Single substitutions in a minibinder against an ESAT-6-like protein

The target is an ESAT-6-like protein from Actinomycetes, possibly one domain of a longer chain. Its site runs along its helices and includes a tryptophan in the loop between them. The binder is an 88-residue minibinder made of two long helices.

Target sequence: MTSFHVDSDALTQAAQNIHGTIDRVSADIHTLTSQLAGLDASWSGPAAVAFRGLLDEWNVAHLRMDDSLRAIGDTLARIQAHYVETETMNLRLLGQ

Starting binder sequence: MSEEVMRRIDREIETLKRVRRELYEYKAQLAVRGEILEEKEGASQVSSEDVEEYNRVRRNFLEIMRVVIELINAKIDFLEEALREARA

All structures and binding outcomes here are computed rather than measured. Each step makes one substitution in the best design so far, and it is carried forward only if predicted binding improves.

Problem: Does p.Val46Phe make the starting design a weaker binder of the target?

Solution: Yes, it is predicted to be weaker. In the binder's loop, Val46 only grazes target Tyr83, whereas phenylalanine rests against target Ile79 and Tyr83. Binder Lys75 also gains contact with target Phe51. These added contacts do not explain the decline. Valine stays.

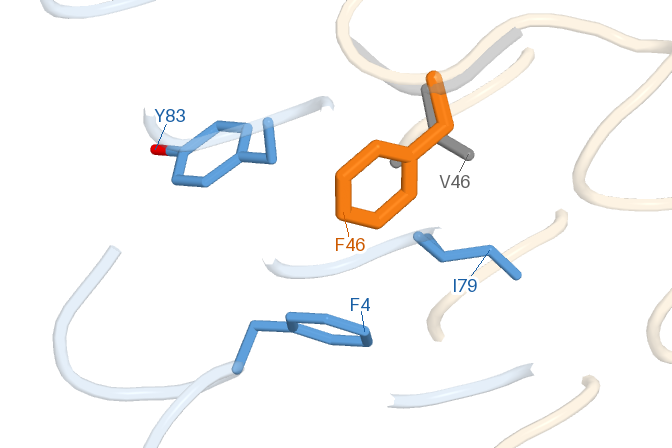
The p.Val46Phe site with the earlier binder laid onto the new pose, showing the old side chain in gray, the new in orange and target Phe4, Ile79 and Tyr83 in blue. These views use one predicted model apiece and draw its polar contacts as dashes; only those that persist from model to model count as bonds in the text.

Problem: How does p.Glu53Gln look for binding?

Solution: Poor; predicted binding deteriorates sharply. Glu53, in the binder's second helix, lies against target Thr75 and forms a salt bridge with target Arg78. Glutamine has a similar shape without the charge, but the variant cannot be placed reliably on the target, so the cause is uncertain. Glutamate stays.

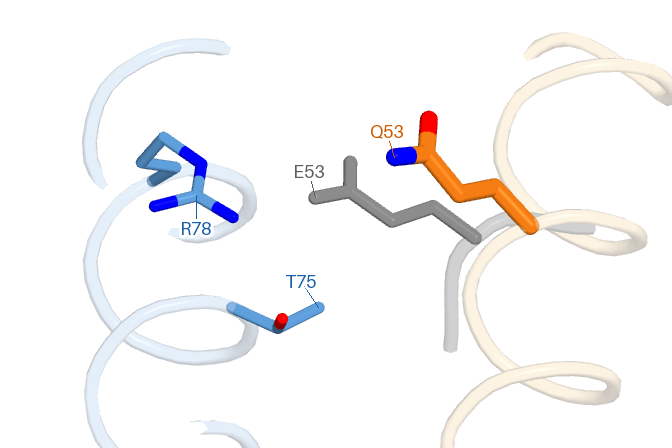
The p.Glu53Gln variant laid onto the earlier design's pose, with target Thr75 and Arg78.

Problem: Does p.Lys75Phe weaken or strengthen the binder's grip?

Solution: It greatly strengthens the predicted grip. Lys75, in the binder's second helix, touches target Trp58 and hydrogen-bonds to the backbone of target Leu54. Phenylalanine gives up that bond and nestles among target Leu36, Phe51, Leu54 and Trp58. These nonpolar side chains probably suit an aromatic ring much better than a charged amine, which is costly to remove from water. Binder Glu12 also trades contact with target Leu32 for Leu39. Phe75 is carried forward.

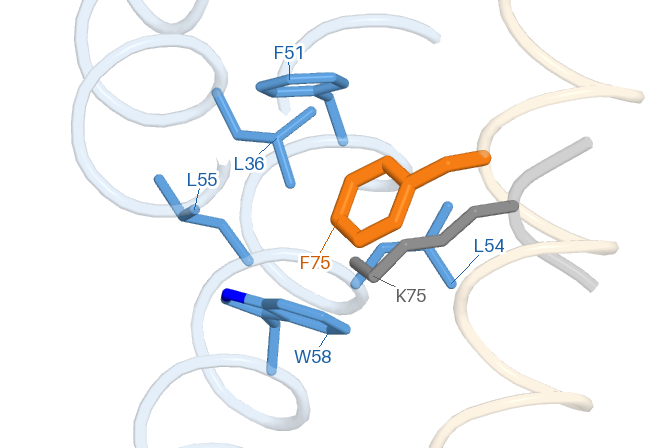
The p.Lys75Phe site with target Leu36, Phe51, Leu54, Leu55 and Trp58.

Problem: Which binds more tightly, the p.Met1Phe variant or the best design so far?

Solution: Neither; they are predicted to be about equal. At the binder's amino terminus, methionine brushes target Trp43, and phenylalanine meets it more fully. A chain end is often mobile, which may limit the value of that contact. Met1 remains.

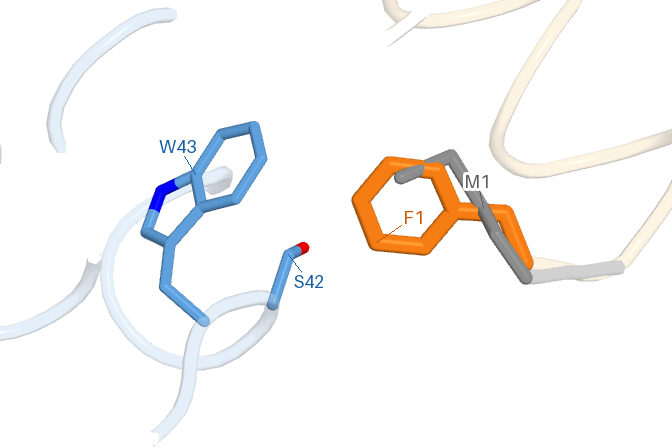
The p.Met1Phe site with target Ser42 and Trp43.

Problem: Which word fits binding with p.Val32Leu, stronger or weaker?

Solution: Neither; computed binding is about the same. Val32, in the binder's first helix, leans on target Leu11, while the longer leucine finds no lasting contact. Binder Glu12 gains contact with target Leu36, possibly offsetting the loss. Valine is retained.

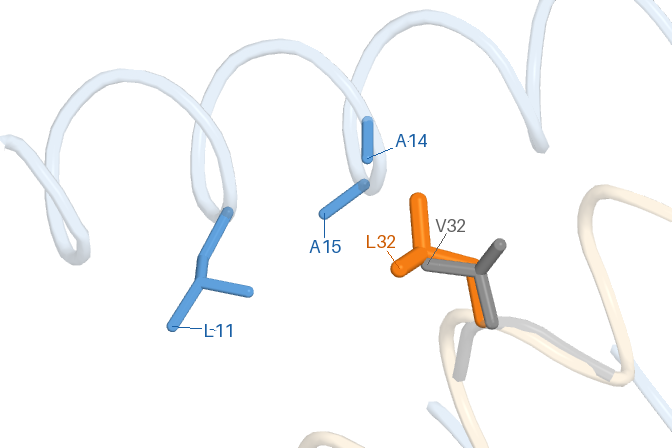
The p.Val32Leu site with target Leu11, Ala14 and Ala15.

Problem: Does p.Val67Glu improve or worsen binding?

Solution: Neither; the prediction is neutral. Val67, in the binder's second helix, scarcely reaches target Ala61, whereas glutamate forms a salt bridge with target Arg64. Pairing these charges may only repay the cost of taking water away from them. The substitution is set aside.

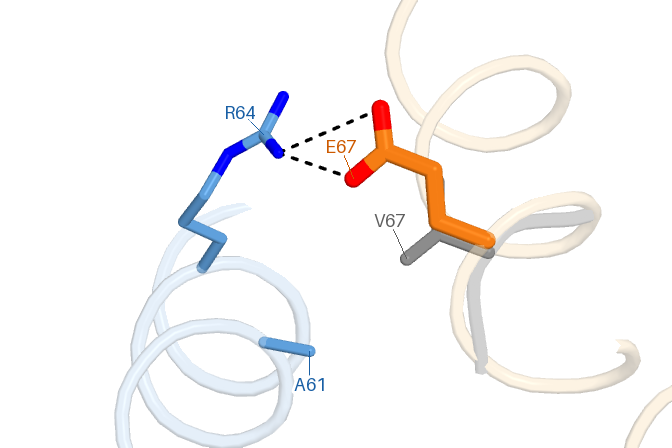
The p.Val67Glu site with target Ala61 and Arg64.

Problem: Might p.Val68Ile make this a weaker binder?

Solution: Not weaker, just equivalent in the prediction. Val68, in the binder's second helix, sits against target Trp58 and Met65. Isoleucine keeps both and adds target Ala61, but binder Leu23 loses touch with target Met65. The extra carbon seems simply to redistribute the packing, and valine stays.

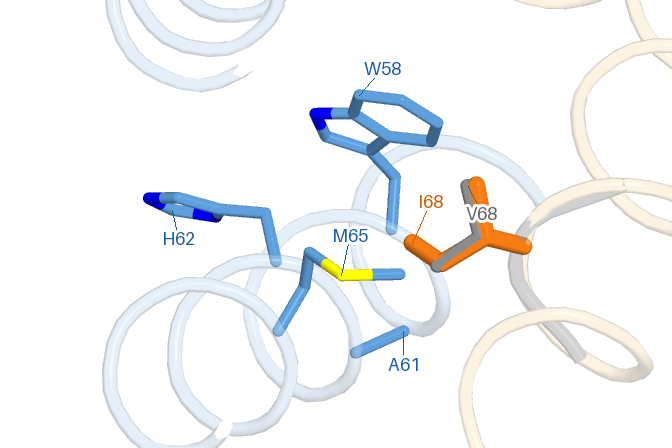
The p.Val68Ile site with target Trp58, Ala61, His62 and Met65.

Problem: What is the outlook for binding with p.Phe61Trp?

Solution: Unremarkable, with predicted binding essentially unchanged. Phe61, in the binder's second helix, meets target Met65 and Ile72. Tryptophan's larger ring also covers target Ser68 and Leu69. Phenylalanine may already supply most of the useful nonpolar contact, and it is kept.

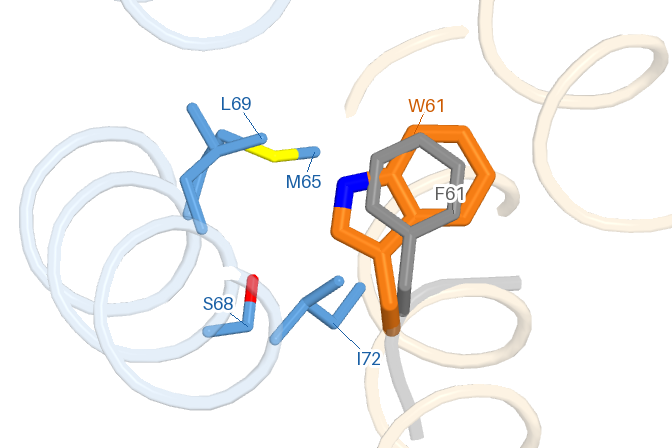
The p.Phe61Trp site with target Met65, Ser68, Leu69 and Ile72.

Problem: Would p.Phe75Ser weaken or strengthen the hold on the target?

Solution: It weakens the modelled hold. Serine hydrogen-bonds to target Trp58 but gives up the ring's packing against target Leu36, Phe51, Leu54 and Trp58. The pose also shifts: binder Glu12 leaves target Gln35 and Leu39 for Leu32 and the similarly charged Asp28, and binder Thr15 loses target Leu32. A small polar group probably leaves the nonpolar patch poorly covered. Phe75 stays.

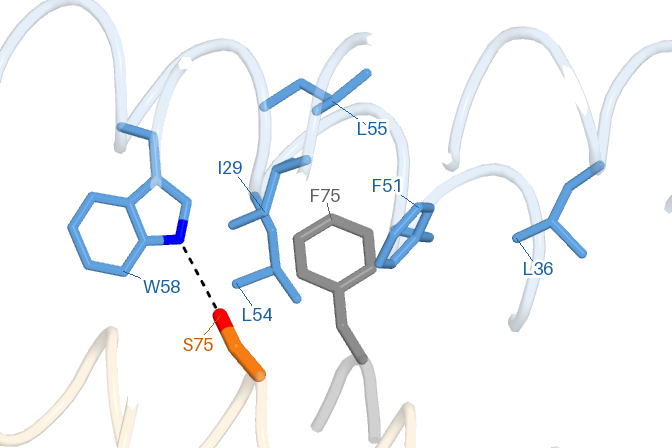
The p.Phe75Ser site with target Leu36, Phe51, Leu54 and Trp58 among the residues drawn.

Problem: Compare the p.Glu53Arg variant with the best design so far: which binds more tightly?

Solution: Neither; their computed binding is similar. Arginine loses glutamate's contact with target Thr75 and its salt bridge to target Arg78, lying against Arg78 despite their shared positive charge. Binder Val46 gains contact with target Ile79. The bridge thus appears dispensable, at least with Phe75 in the binder, so lost charge alone is a doubtful explanation for the earlier glutamine result. Glu53 remains.

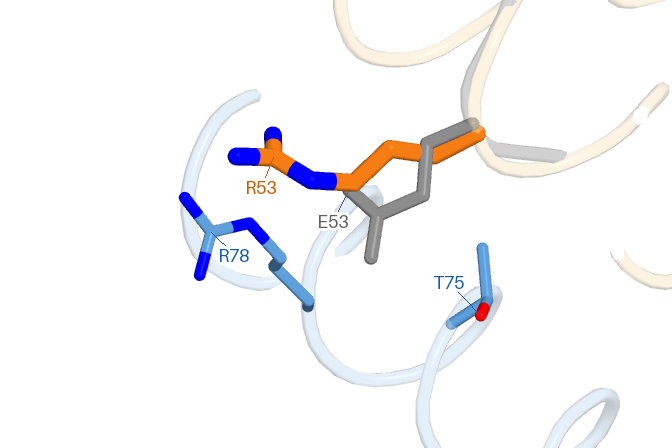
The p.Glu53Arg site with target Thr75 and Arg78.

Problem: Stronger or weaker: which describes binding with p.Arg8Tyr?

Solution: Neither; it is predicted to be about equal. Arg8, in the binder's first helix, skims target Gln35, Gly38 and Leu39. Tyrosine rests on Leu39 and hydrogen-bonds to the Gln35 backbone, while binder Glu12 gains a hydrogen bond to the backbone of target Leu36. Such bonds may merely replace bonds to water. Arginine is retained.

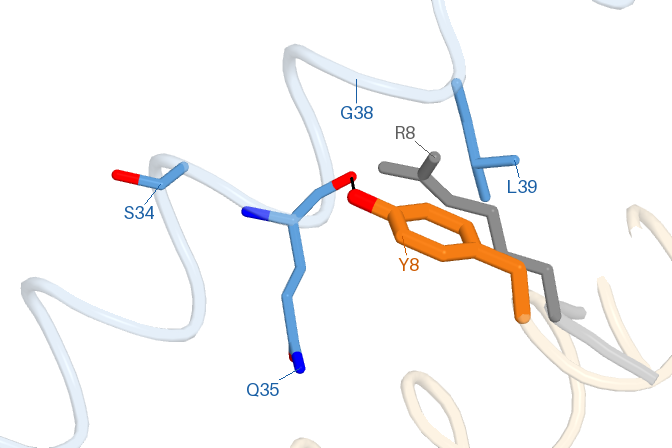
The p.Arg8Tyr site with target Ser34, Gln35, Gly38 and Leu39.

Problem: Is binding improved or worsened by p.Ile36Asn?

Solution: Neither; the computed effect is neutral. Ile36, in the binder's first helix, makes only glancing contact with target Thr12, and asparagine has no steady partner. There seems to be little packing to lose by turning this position polar. Isoleucine stays.

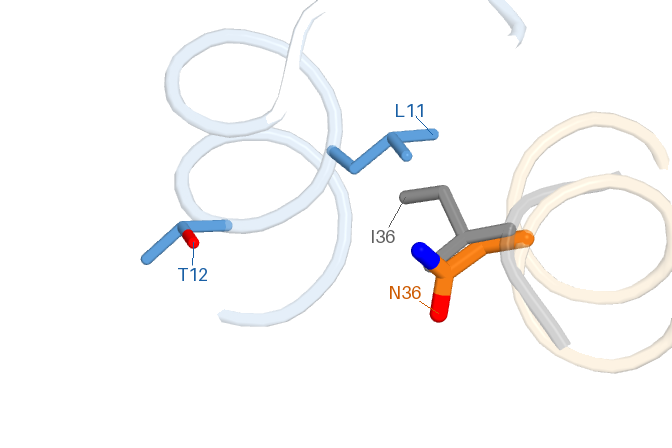
The p.Ile36Asn site with target Leu11 and Thr12.

Problem: Does p.Phe75Ile give a weaker binder?

Solution: Yes, a weaker one by prediction. Isoleucine still reaches target Leu36, Leu54 and Trp58 but misses Phe51. Binder Ala74 loses target Leu54, although binder Met1 gains target Trp43. Together with the lysine and serine results, this suggests that the patch rewards the reach and flat face of a ring as well as nonpolar character. Phe75 is kept.

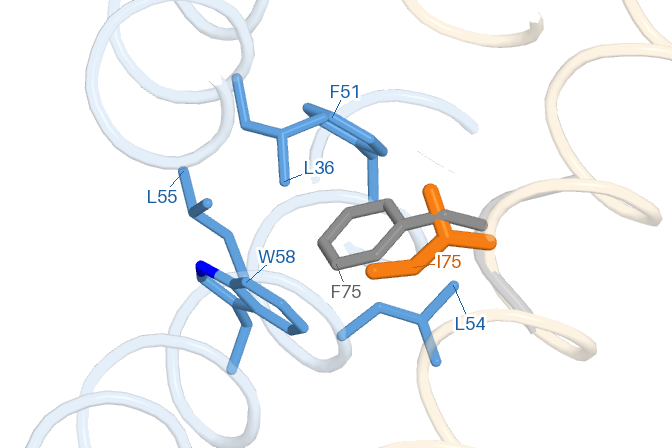
The p.Phe75Ile site with target Leu36, Phe51, Leu54, Leu55 and Trp58.

Problem: How does binding fare with p.Lys40His?

Solution: Much as before, according to the prediction. Lys40, in the binder's first helix, lies along target Tyr83, while histidine meets target Asp7 instead. Binder Gln45 gains target Phe4, and binder Phe61 gains target Ser68. The exchange of partners appears roughly even, so lysine remains.

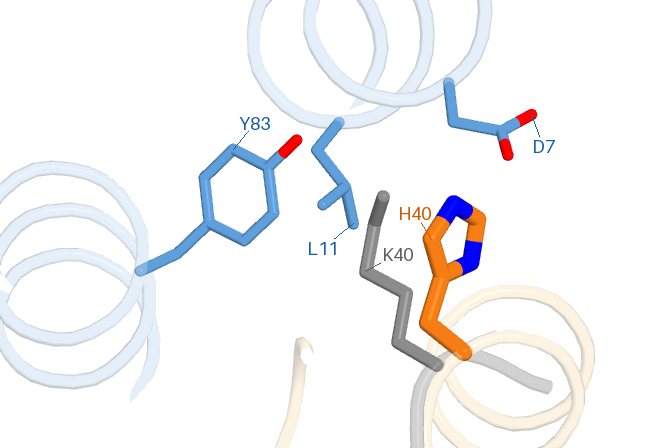
The p.Lys40His site with target Asp7, Leu11 and Tyr83.

Problem: Does p.Glu53Ser loosen or tighten the binder's grip?

Solution: Neither; the expected grip is essentially unchanged. Serine replaces the salt bridge to target Arg78 with a hydrogen bond and gives up target Thr75, while binder Glu12 gains target Leu36. As with arginine, this suggests that the present design needs no negative charge here. Glutamate is retained.

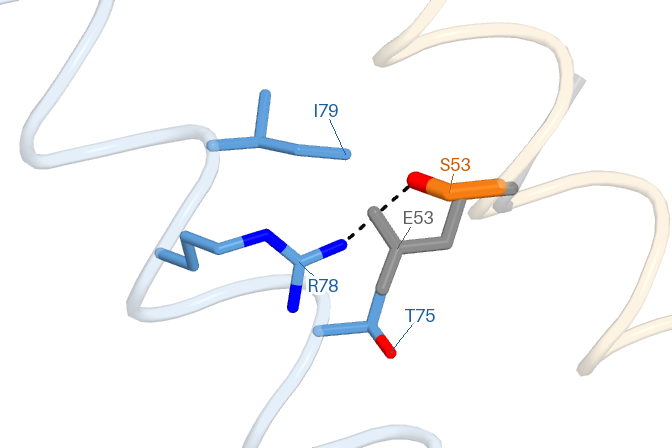
The p.Glu53Ser site with target Thr75, Arg78 and Ile79.

Problem: Between the p.Ile36Val variant and the best design so far, which binds more tightly?

Solution: Neither; they are modelled as equivalent. Valine settles against target Leu11, where isoleucine only brushes target Thr12. However, binder Leu23 loses target Met65 and binder Leu30 loses target Ile18, so gains and losses may cancel. Isoleucine stays.

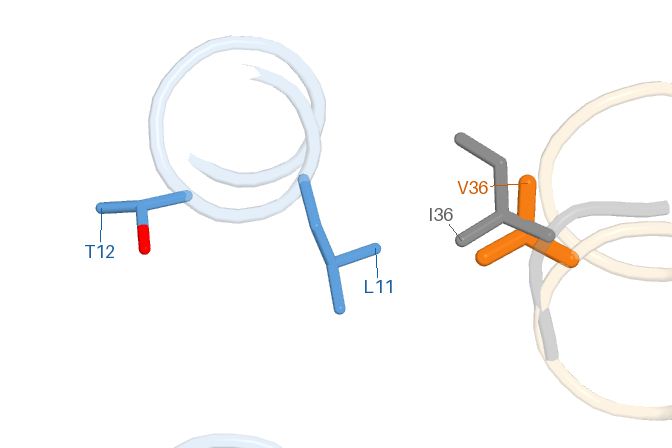
The p.Ile36Val site with target Leu11 and Thr12.

Problem: Is stronger or weaker the word for binding with p.Asn60Gln?

Solution: Neither; predicted binding is about level. At this position in the binder's second helix, both amides just graze target Ser68. Glutamine's extra length finds no new partner, and asparagine remains.

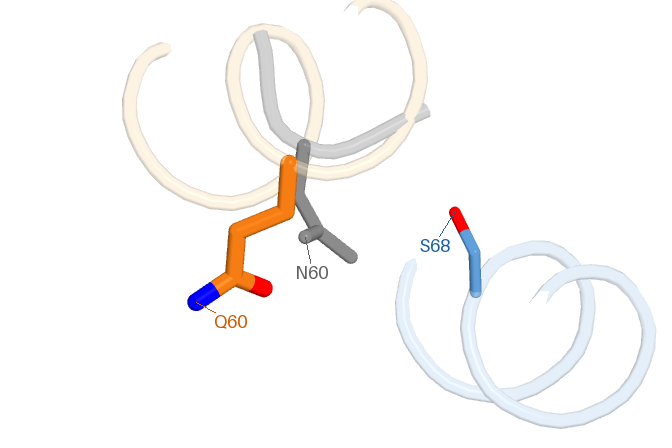
The p.Asn60Gln site with target Ser68.

Problem: Would p.Arg33Gln improve or worsen binding to the target?

Solution: It improves predicted binding. In the best design so far, Arg33 of the binder's first helix rests on target Leu76. Glutamine keeps that contact and also lies against target Ala14 and Ile18. These neighbours are all nonpolar, so a shorter, uncharged side chain probably fits among them more easily than arginine with its strongly hydrated tip. Gln33 is carried forward.

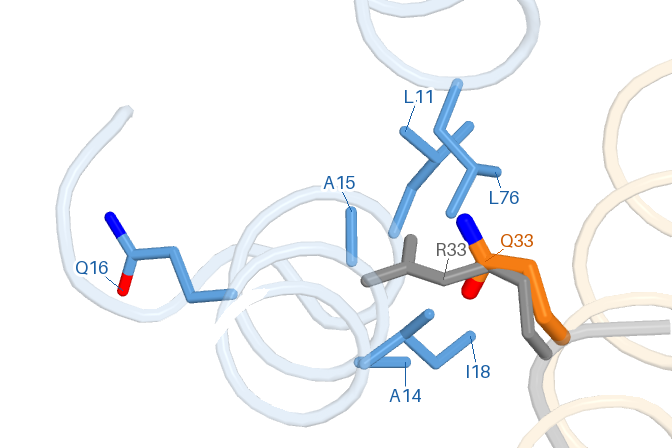
The p.Arg33Gln site with target Leu11, Ala14, Ile18 and Leu76 among the residues drawn.

The best design overall combines p.Lys75Phe and p.Arg33Gln. It is predicted to bind far better than the starting design, and its interface is modelled with confidence.

Final binder sequence: MSEEVMRRIDREIETLKRVRRELYEYKAQLAVQGEILEEKEGASQVSSEDVEEYNRVRRNFLEIMRVVIELINAFIDFLEEALREARA

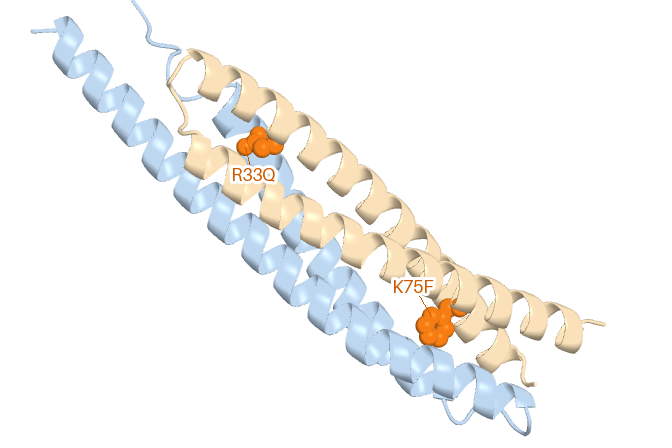
The whole final complex, with the target in pale blue, the binder in pale orange and the side chains from p.Arg33Gln and p.Lys75Phe as orange spheres.

The predictions favor a long, mostly nonpolar binder face laid along the target's helices. The clearest preference is for phenylalanine at binder position 75, facing target Leu36, Phe51, Leu54 and Trp58. At binder position 33, neutral glutamine is favored over arginine beside target Ala14, Ile18 and Leu76.

The rest of the modelled core uses aromatic and aliphatic side chains. Binder Tyr26 and Phe61 meet target Ile72, binder Val68, Leu71 and Ile72 gather around target Trp58, and binder Phe78, Leu79 and Ala82 cover target Trp43. Polar links include binder Arg18 to target Asp28, binder Gln29 to target Thr21 and binder Asp50 to target His82. Of these binder positions only 61 and 68 are varied, and each tolerates a larger nonpolar residue without benefit.

The predictions argue against lysine, serine or isoleucine at binder position 75 and phenylalanine at loop position 46. Glutamine at binder position 53 also calls for caution, although its poor result is unexplained, and arginine and serine are tolerated there in a later design. Added contacts elsewhere, even a salt bridge or hydrogen bond, mostly leave predicted binding unchanged. Both gains come from replacing a positively charged side chain that faces nonpolar target residues with an uncharged one that packs more fully against them.